# Tuning a nanobody against a DUF4268 domain-containing protein

The surface this nanobody covers on its target, a DUF4268 domain-containing protein from Lachnospiraceae, consists of one face of a helix and the strands and loops beside it. The helix presents aromatic and methionine side chains alongside charged ones.

Target sequence: MTLSIGSSACYISLSQIRKYGHVIVEWYISDDKDLYHKFFDNKDAIETEMGVQLEWNELPEKKASRILVCKDVDFDNKEKWSEQFDWMMDMAMKMKKAFKKYL

Starting nanobody sequence: EVQLVESGGGLVQTGGSLRLSCTASGSISSFIFMGWYRQVPGTQYELVAGITGSGRAFYEDSVKGRFTISRDNAKNTLYLQMNSLKPEDTGMYYCAGIGKKGFKMSWGQGTQVTVSS

Here is the predicted structure of the unmutated complex.
């Protein structure tokens, strides 16, 4: 399941992986390794601004690159769905602000 | 499928105010998230403001303190109060909602906001 908040070349994806108990917030780059490396060159500044460490996946064997943060969640607890979505929105807004500086 | 219809756009001078409304064909309490997006033609869609099912509001930095998102579940309506408008706020404004199941997006048709100097 995916929510796009971003551009045609890049977008932010919000995903649920129920089988593994994860929610994921991801900056997706469809086909631009130079842009990936530009972001990576500023990794420390981006992570400091966001207050989290990110998983940096260039994926040199694929067109796309993916930069993400995950959180463990209990999907069977429906009372926590709003809280989980609030966290995903917090991360997405921080990610947008931090990454847009280097577009 | 819940349909969304925006209204309240128009032409206003710099420093002016507008209030956008987004009326749903069904209950807006079925959304885990509702938001306002804007686009200047030829550019990307930008999330301007959002409100979650818990009632938490999220704002783009450029509108913080000037815009207020709110909802009225009894009227099935989402609002965007836009104060201290600037020419850079000009664009097509879209209402959107995300369903609790499947994160499915519903989009309105848009309403134009034009801020003159």
């Amino acid at each position: 399941m995916t929510l796009s908040i971003g551009s045609s070349a890049c977008y932010i994806s919000l995903s649920q992986i129920r089988k593994y108990g994860h929610v994921i917030v991801e900056w997706y780059i469809s086909d631009d390794k130079d842009l990936y490396h530009k972001f990576f060159d500023n990794k420390d500044a981006i992570e400091t601004e966001m207050g989290v460490q990110l998983e940096w996946n260039e994926l040199p064997e694929k067109k796309a690159s993916r930069i993400l943060v995950c959180k463990d969640v209990d999907f069977d607890n429906k009372e926590k769905w709003s809280e989980q979505f609030d966290w995903m929105m917090d991360m997405a807004m921080k990610m947008k602000k931090a990454f847009k500086k280097y577009l | 499928e819940v349909q969304l219809v925006e209204s309240g756009g128009g032409l206003v001078q710099t420093g002016g105010s507008l209030r956008l409304s987004c009326t749903a064909s069904g209950s807006i309490s079925s959304f885990i998230f509702m938001g306002w997006y804007r686009q200047v033609p030829g550019t990307q869609y930008e999330l301007v403001a959002g409100i979650t099912g818990s009632g938490r509001a999220f704002y783009e930095d450029s509108v913080k303190g000037r815009f207020t998102i709110s909802r009225d579940n009894a009227k099935n309506t989402l609002y965007l109060q836009m104060n201290s408008l600037k020419p850079e706020d000009t664009g097509m404004y879209y209402c959107a909602g995300i369903g609790k199941k499947g994160f499915k997006m519903s989009w309105g048709q848009g309403t134009q906001v034009t801020v003159s100097s």

Nothing here is measured in a laboratory: every structure and every effect is a computed prediction. Numbering runs sequentially along each chain and follows no antibody scheme.

At the start, binder I32 and F33 in CDR1, F58 in CDR2 and F103 in CDR3 together cover target W81, F85, M88 and M89. Binder T52 and S54 hydrogen-bond to target D86, while binder R56 and E60 form salt bridges with target D90 and K96, respectively. Each variant is made from, and compared with, the best design so far, called the incumbent.

## S54P

Binder S54, in CDR2, hydrogen-bonds to target D86. In this model, S54P appears to leave the binder worse at binding the target. No reliable pose emerges, but proline lacks the hydroxyl and restricts the backbone, and either could explain the loss. Serine stays.

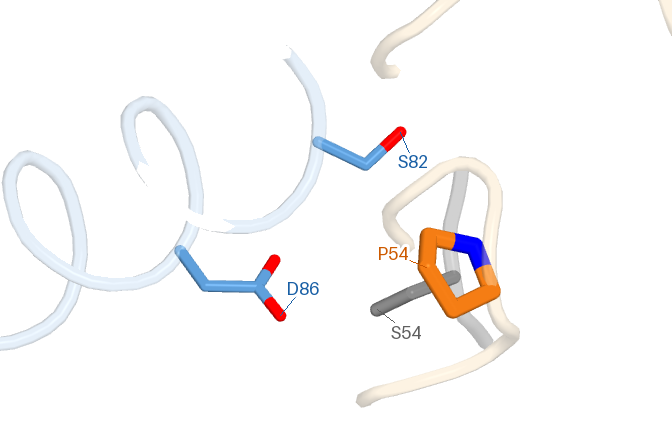
S54P near target S82 and D86, with the old side chain gray, the new one orange and target residues blue. Here and below, any dashes link polar atoms that lie close in one sampled model; the text goes by what most predictions agree on, which may be fewer bonds.

## K104T

Binder K104, in CDR3, makes no consistent contact with the target. With K104T, the binder is expected to bind about as tightly. Threonine makes none either. A hydrogen bond from binder Q44 to the backbone of target S7 disappears, apparently at little cost. The incumbent stands.

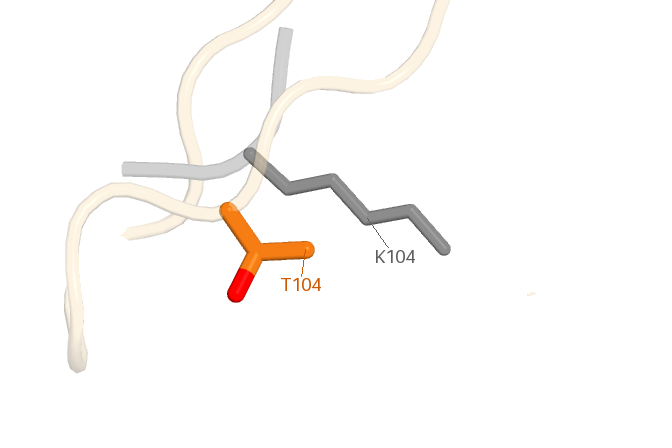
K104T, with no target residue close enough to draw.

## F103I

Binder F103, in CDR3, rests against target M1, Q16, F85 and M88. Under F103I, the predicted affinity moves downward. The variant cannot be placed with confidence; the smaller, branched side chain probably fails to fill the space between helix and strands. Phenylalanine is retained.

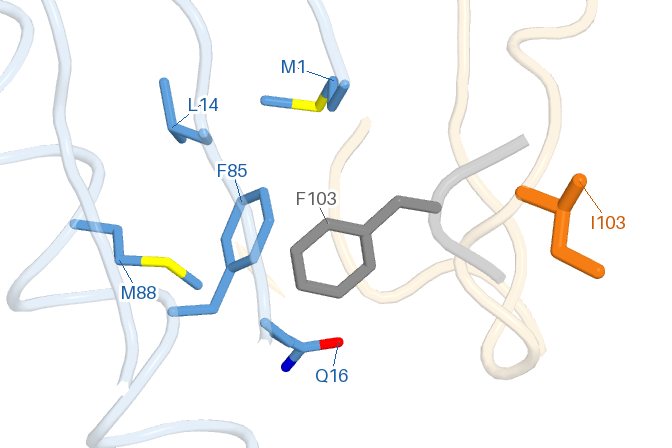
F103I among target M1, L14, Q16, F85 and M88.

## S29L

Binder S29, in CDR1, has no lasting contact with the target. In this model, S29L appears to improve binding. Leucine also stays off the target, but nearby binder I32 gains a contact with target S82, suggesting an indirect effect on loop shape. This variant becomes the incumbent.

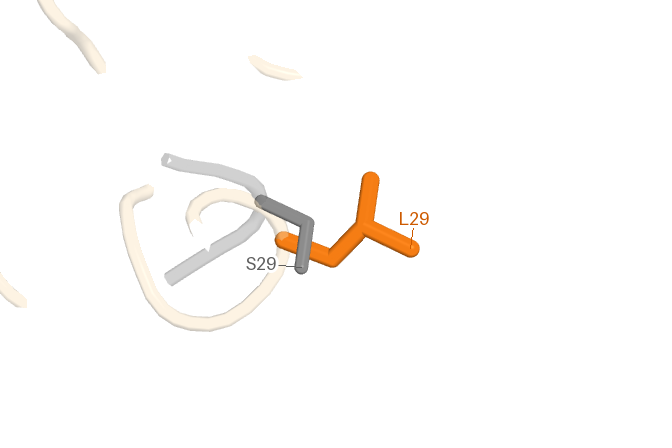
S29L, with no target residue in drawing range.

## F58M

Binder F58, in CDR2, lies against target M89 and D90. With F58M, the binder is expected to bind much less tightly. There is no dependable pose to inspect, though flexible methionine is plausibly a poor replacement for a flat ring on the helix. The substitution is dropped.

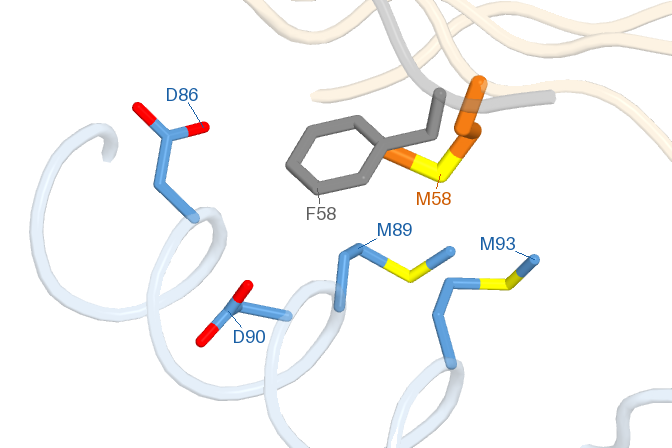
F58M beside target D86, M89, D90 and M93.

## Y59L

Binder Y59, in CDR2, only grazes target M93. Under Y59L, the computed affinity hardly moves. Leucine makes no regular contact, so that glancing touch seems dispensable. The incumbent keeps its tyrosine.

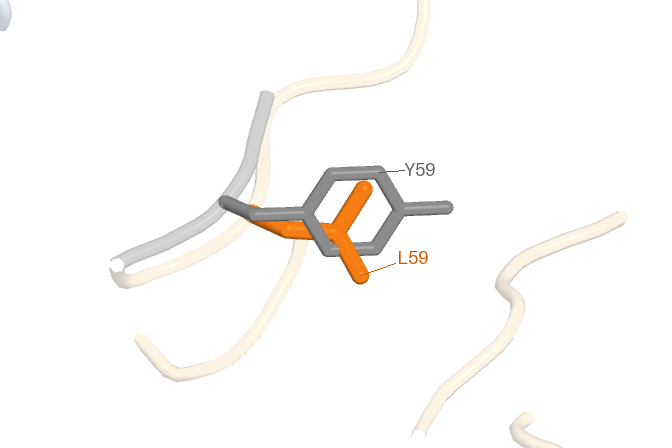
Y59L, with no target residue near enough to show.

## F103D

In the incumbent, binder F103 touches target Q16, F85 and M88. In this model, F103D appears to weaken binding. Aspartate holds none of these contacts. Binder I32 loses target W81 and S82, and binder K100 also loses target W81, although binder F58 gains target M93 and binder D61 forms a salt bridge with target K97. A charge probably suits this largely nonpolar site poorly. F103 stays.

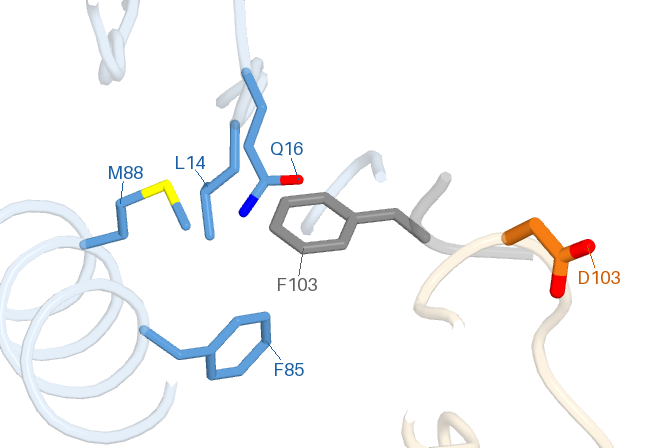
F103D with target L14, Q16, F85 and M88.

## Y59H

Binder Y59, which just brushes target M93, now becomes histidine. With Y59H, the binder is expected to bind less tightly. Histidine, like the tolerated leucine, has no persistent target contact, so contacts do not explain the difference. The binder itself may prefer a more hydrophobic residue here, and tyrosine remains.

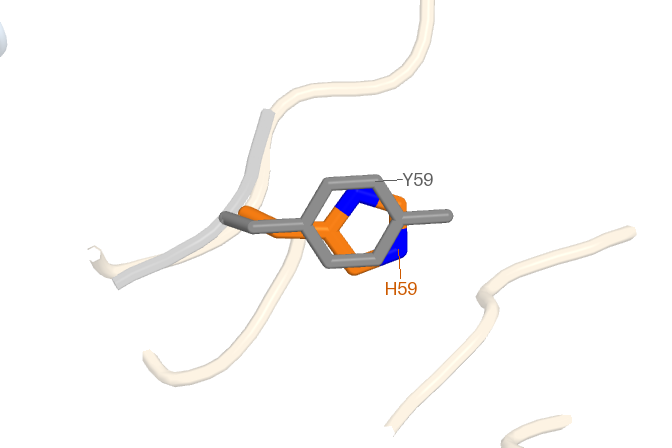
Y59H, with no target residue close enough to appear.

## K100W

Binder K100, in CDR3, leans on target W81. Under K100W, the predicted affinity moves upward. Tryptophan contacts target F75, W81 and Q84 and hydrogen-bonds to the backbone of F75, while its own backbone bonds to target Q16. Elsewhere, binder F58 gains target M93, and binder I32 and T52 lose target S82 and F85, respectively. The broad indole likely helps by combining aromatic packing with a hydrogen-bond donor. K100W joins S29L in the incumbent.

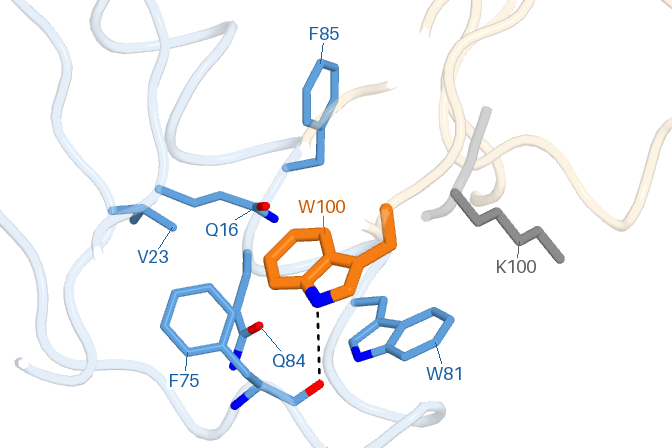
K100W among target Q16, V23, F75, W81, Q84 and F85.

## F58Y

Binder F58 now sits on target M89 and M93. In this model, F58Y appears to leave the binder no better or worse at binding. Tyrosine keeps both contacts and adds a hydrogen bond to target D90. Binder T52 and W100 gain target F85, while packing of binder L47 on target L3 and binder T52 on target D86 lapses. The ring seems to be what matters; the new bond may only repay the cost of removing water from the hydroxyl. The incumbent is unchanged.

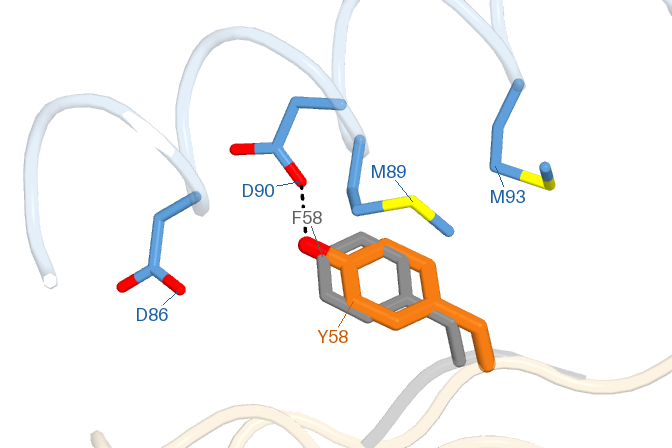
F58Y beside target D86, M89, D90 and M93.

## F33Y

Binder F33, in CDR1, nestles among target M1, F85 and M89. With F33Y, the binder is expected to bind far less tightly. Tyrosine touches the same three residues, and only binder L47's contact with target L3 is lost, which hardly explains so large a drop. One possibility is that the hydroxyl is buried without a partner. F33 is kept.

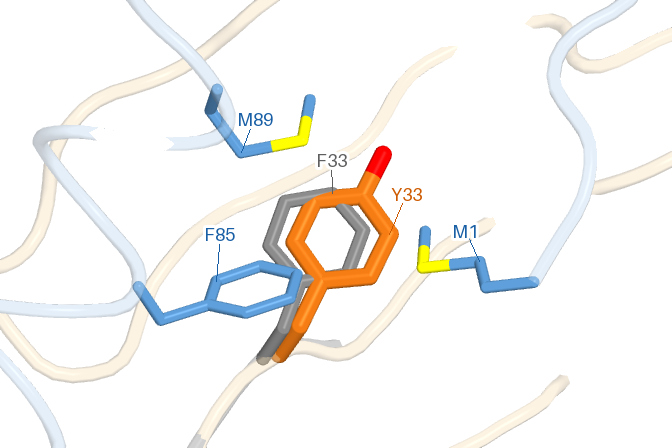
F33Y against target M1, F85 and M89.

## F33I

Isoleucine next replaces binder F33 against target M1, F85 and M89. Under F33I, the modelled affinity falls steeply. No trustworthy pose results. Hydrophobicity alone seems insufficient, perhaps because isoleucine lacks the ring's reach and flat face. The incumbent stands.

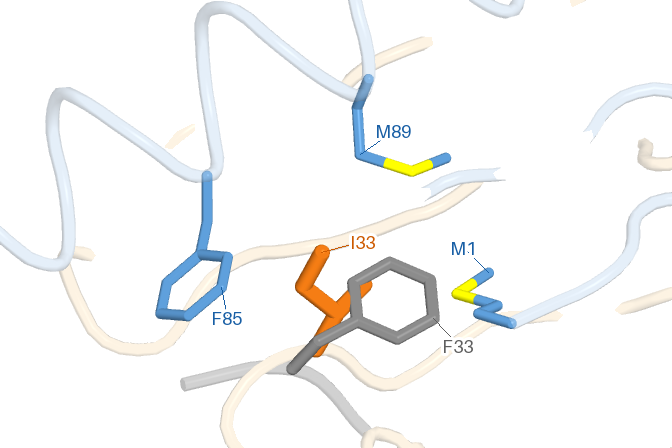
F33I with target M1, F85 and M89.

## F33R

Binder F33, still contacting target M1, F85 and M89, becomes arginine. In this model, F33R appears to leave the binder far worse at binding. Its placement is uncertain, but burying a charge among these nonpolar side chains would presumably be costly. Phenylalanine stays.

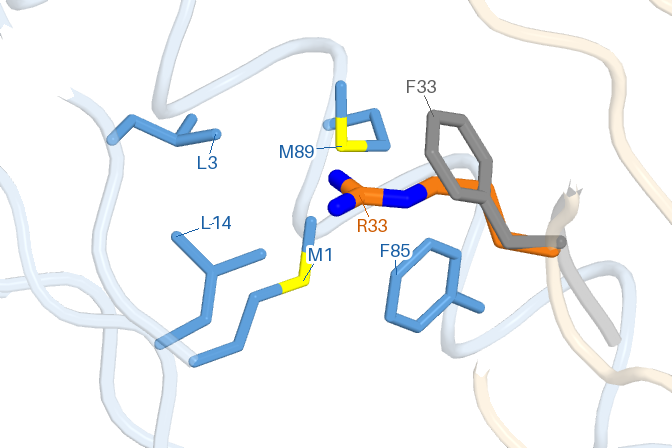
F33R laid onto the earlier design's pose, with target M1, L3, L14, F85 and M89.

## T52H

Binder T52, in CDR2, touches target D86 and hydrogen-bonds to it. With T52H, the binder is expected to bind much less tightly. Histidine keeps both interactions and reaches target F85 and M89. Binder I98 also gains target F85, but binder F33 loses target M1. The larger residue may crowd the aromatic core, so added contacts need not mean a better fit. Threonine is retained.

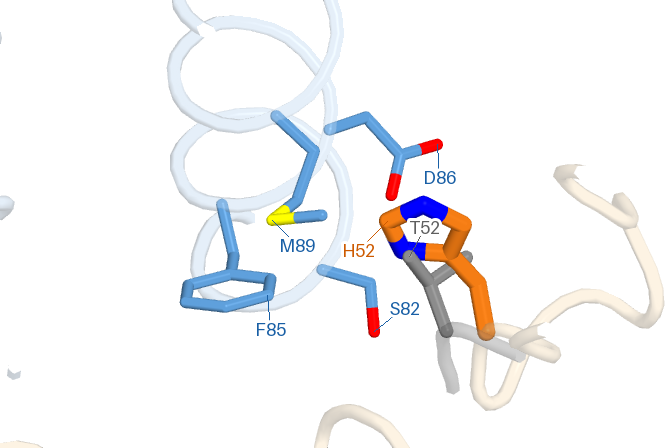
T52H near target S82, F85, D86 and M89.

## W100I

Binder W100 contacts target F75, W81 and Q84, with hydrogen bonds to target Q16 and F75. Under W100I, the predicted affinity drops sharply. Isoleucine keeps only the contact with target W81, and binder F58 loses target M93. This supports the inference that the site rewards the indole's size and hydrogen bonding. Tryptophan remains.

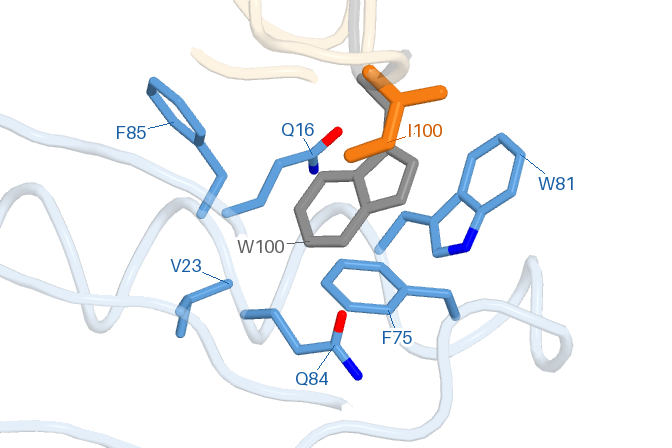
W100I among target Q16, V23, F75, W81, Q84 and F85.

## M105S

Binder M105, in CDR3, has no consistent target contact. In this model, M105S appears to leave the binder better at binding. Serine has none either, but binder T52 and W100 both gain contact with target F85. A smaller, polar residue may let CDR3 settle more favorably. M105S is carried into the incumbent.

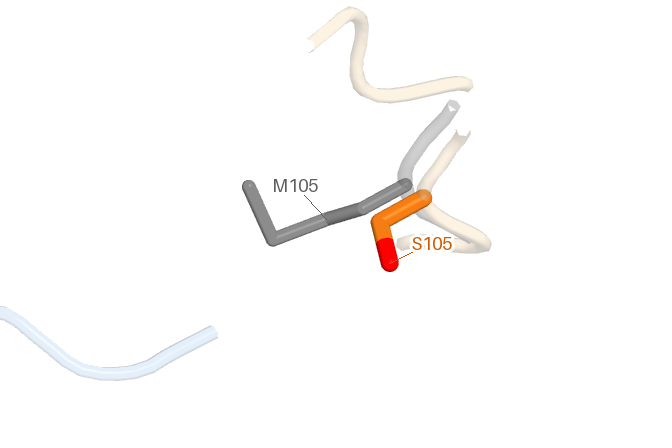
M105S, with no target residue near enough to draw.

## F103W

Binder F103 now contacts target M1, L14, S15, Q16, F85 and M88. With F103W, the binder is expected to bind far less tightly. Tryptophan keeps all but target M1. Binder W100 gains target S82 but loses both its hydrogen bonds, and binder T52 loses target F85. The bulkier ring probably displaces the loop and disturbs its other anchor. The substitution is not kept.

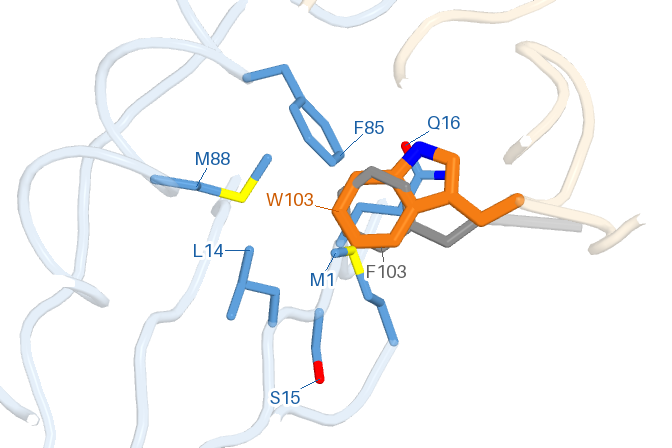
F103W among target M1, L14, S15, Q16, F85 and M88.

## The resulting design

The best design carries S29L, K100W and M105S, and is predicted to bind far better than the starting nanobody.

Final sequence: EVQLVESGGGLVQTGGSLRLSCTASGSILSFIFMGWYRQVPGTQYELVAGITGSGRAFYEDSVKGRFTISRDNAKNTLYLQMNSLKPEDTGMYYCAGIGWKGFKSSWGQGTQVTVSS

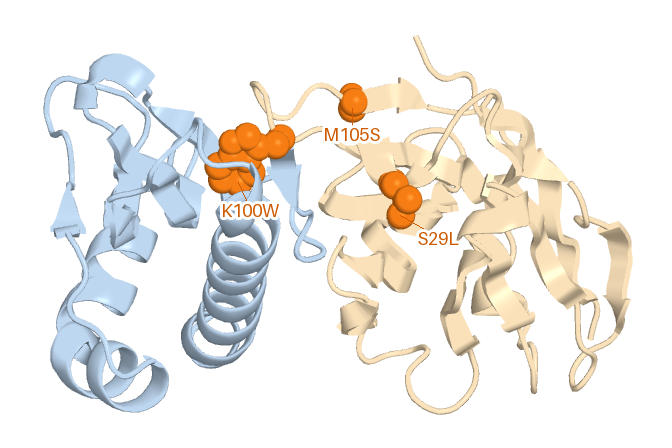
The whole final complex, with the target pale blue, the binder pale orange and side chains that differ from the start as orange spheres.

## What this target wants from a binder

The predictions favor an aromatic core around target F85, M88 and M89, with each ring matched to its site. Binder positions 33 and 103 prefer phenylalanine over every alternative tried, whether aliphatic, charged or a larger aromatic. Position 58 accepts phenylalanine or tyrosine but not methionine. Position 100 does best with tryptophan, which packs and hydrogen-bonds near target F75 and W81.

Around this core, the predictions favor keeping the small hydroxyl residues at binder 52 and 54, facing target D86, and avoiding histidine at 52 or proline at 54. The salt bridges from binder R56 and E60 to target D90 and K96 persist, though no variant tests them. Away from direct contact, the predictions favor leucine at binder 29 and serine at 105, and disfavor histidine at 59, perhaps because these residues shape the loops that present the rings.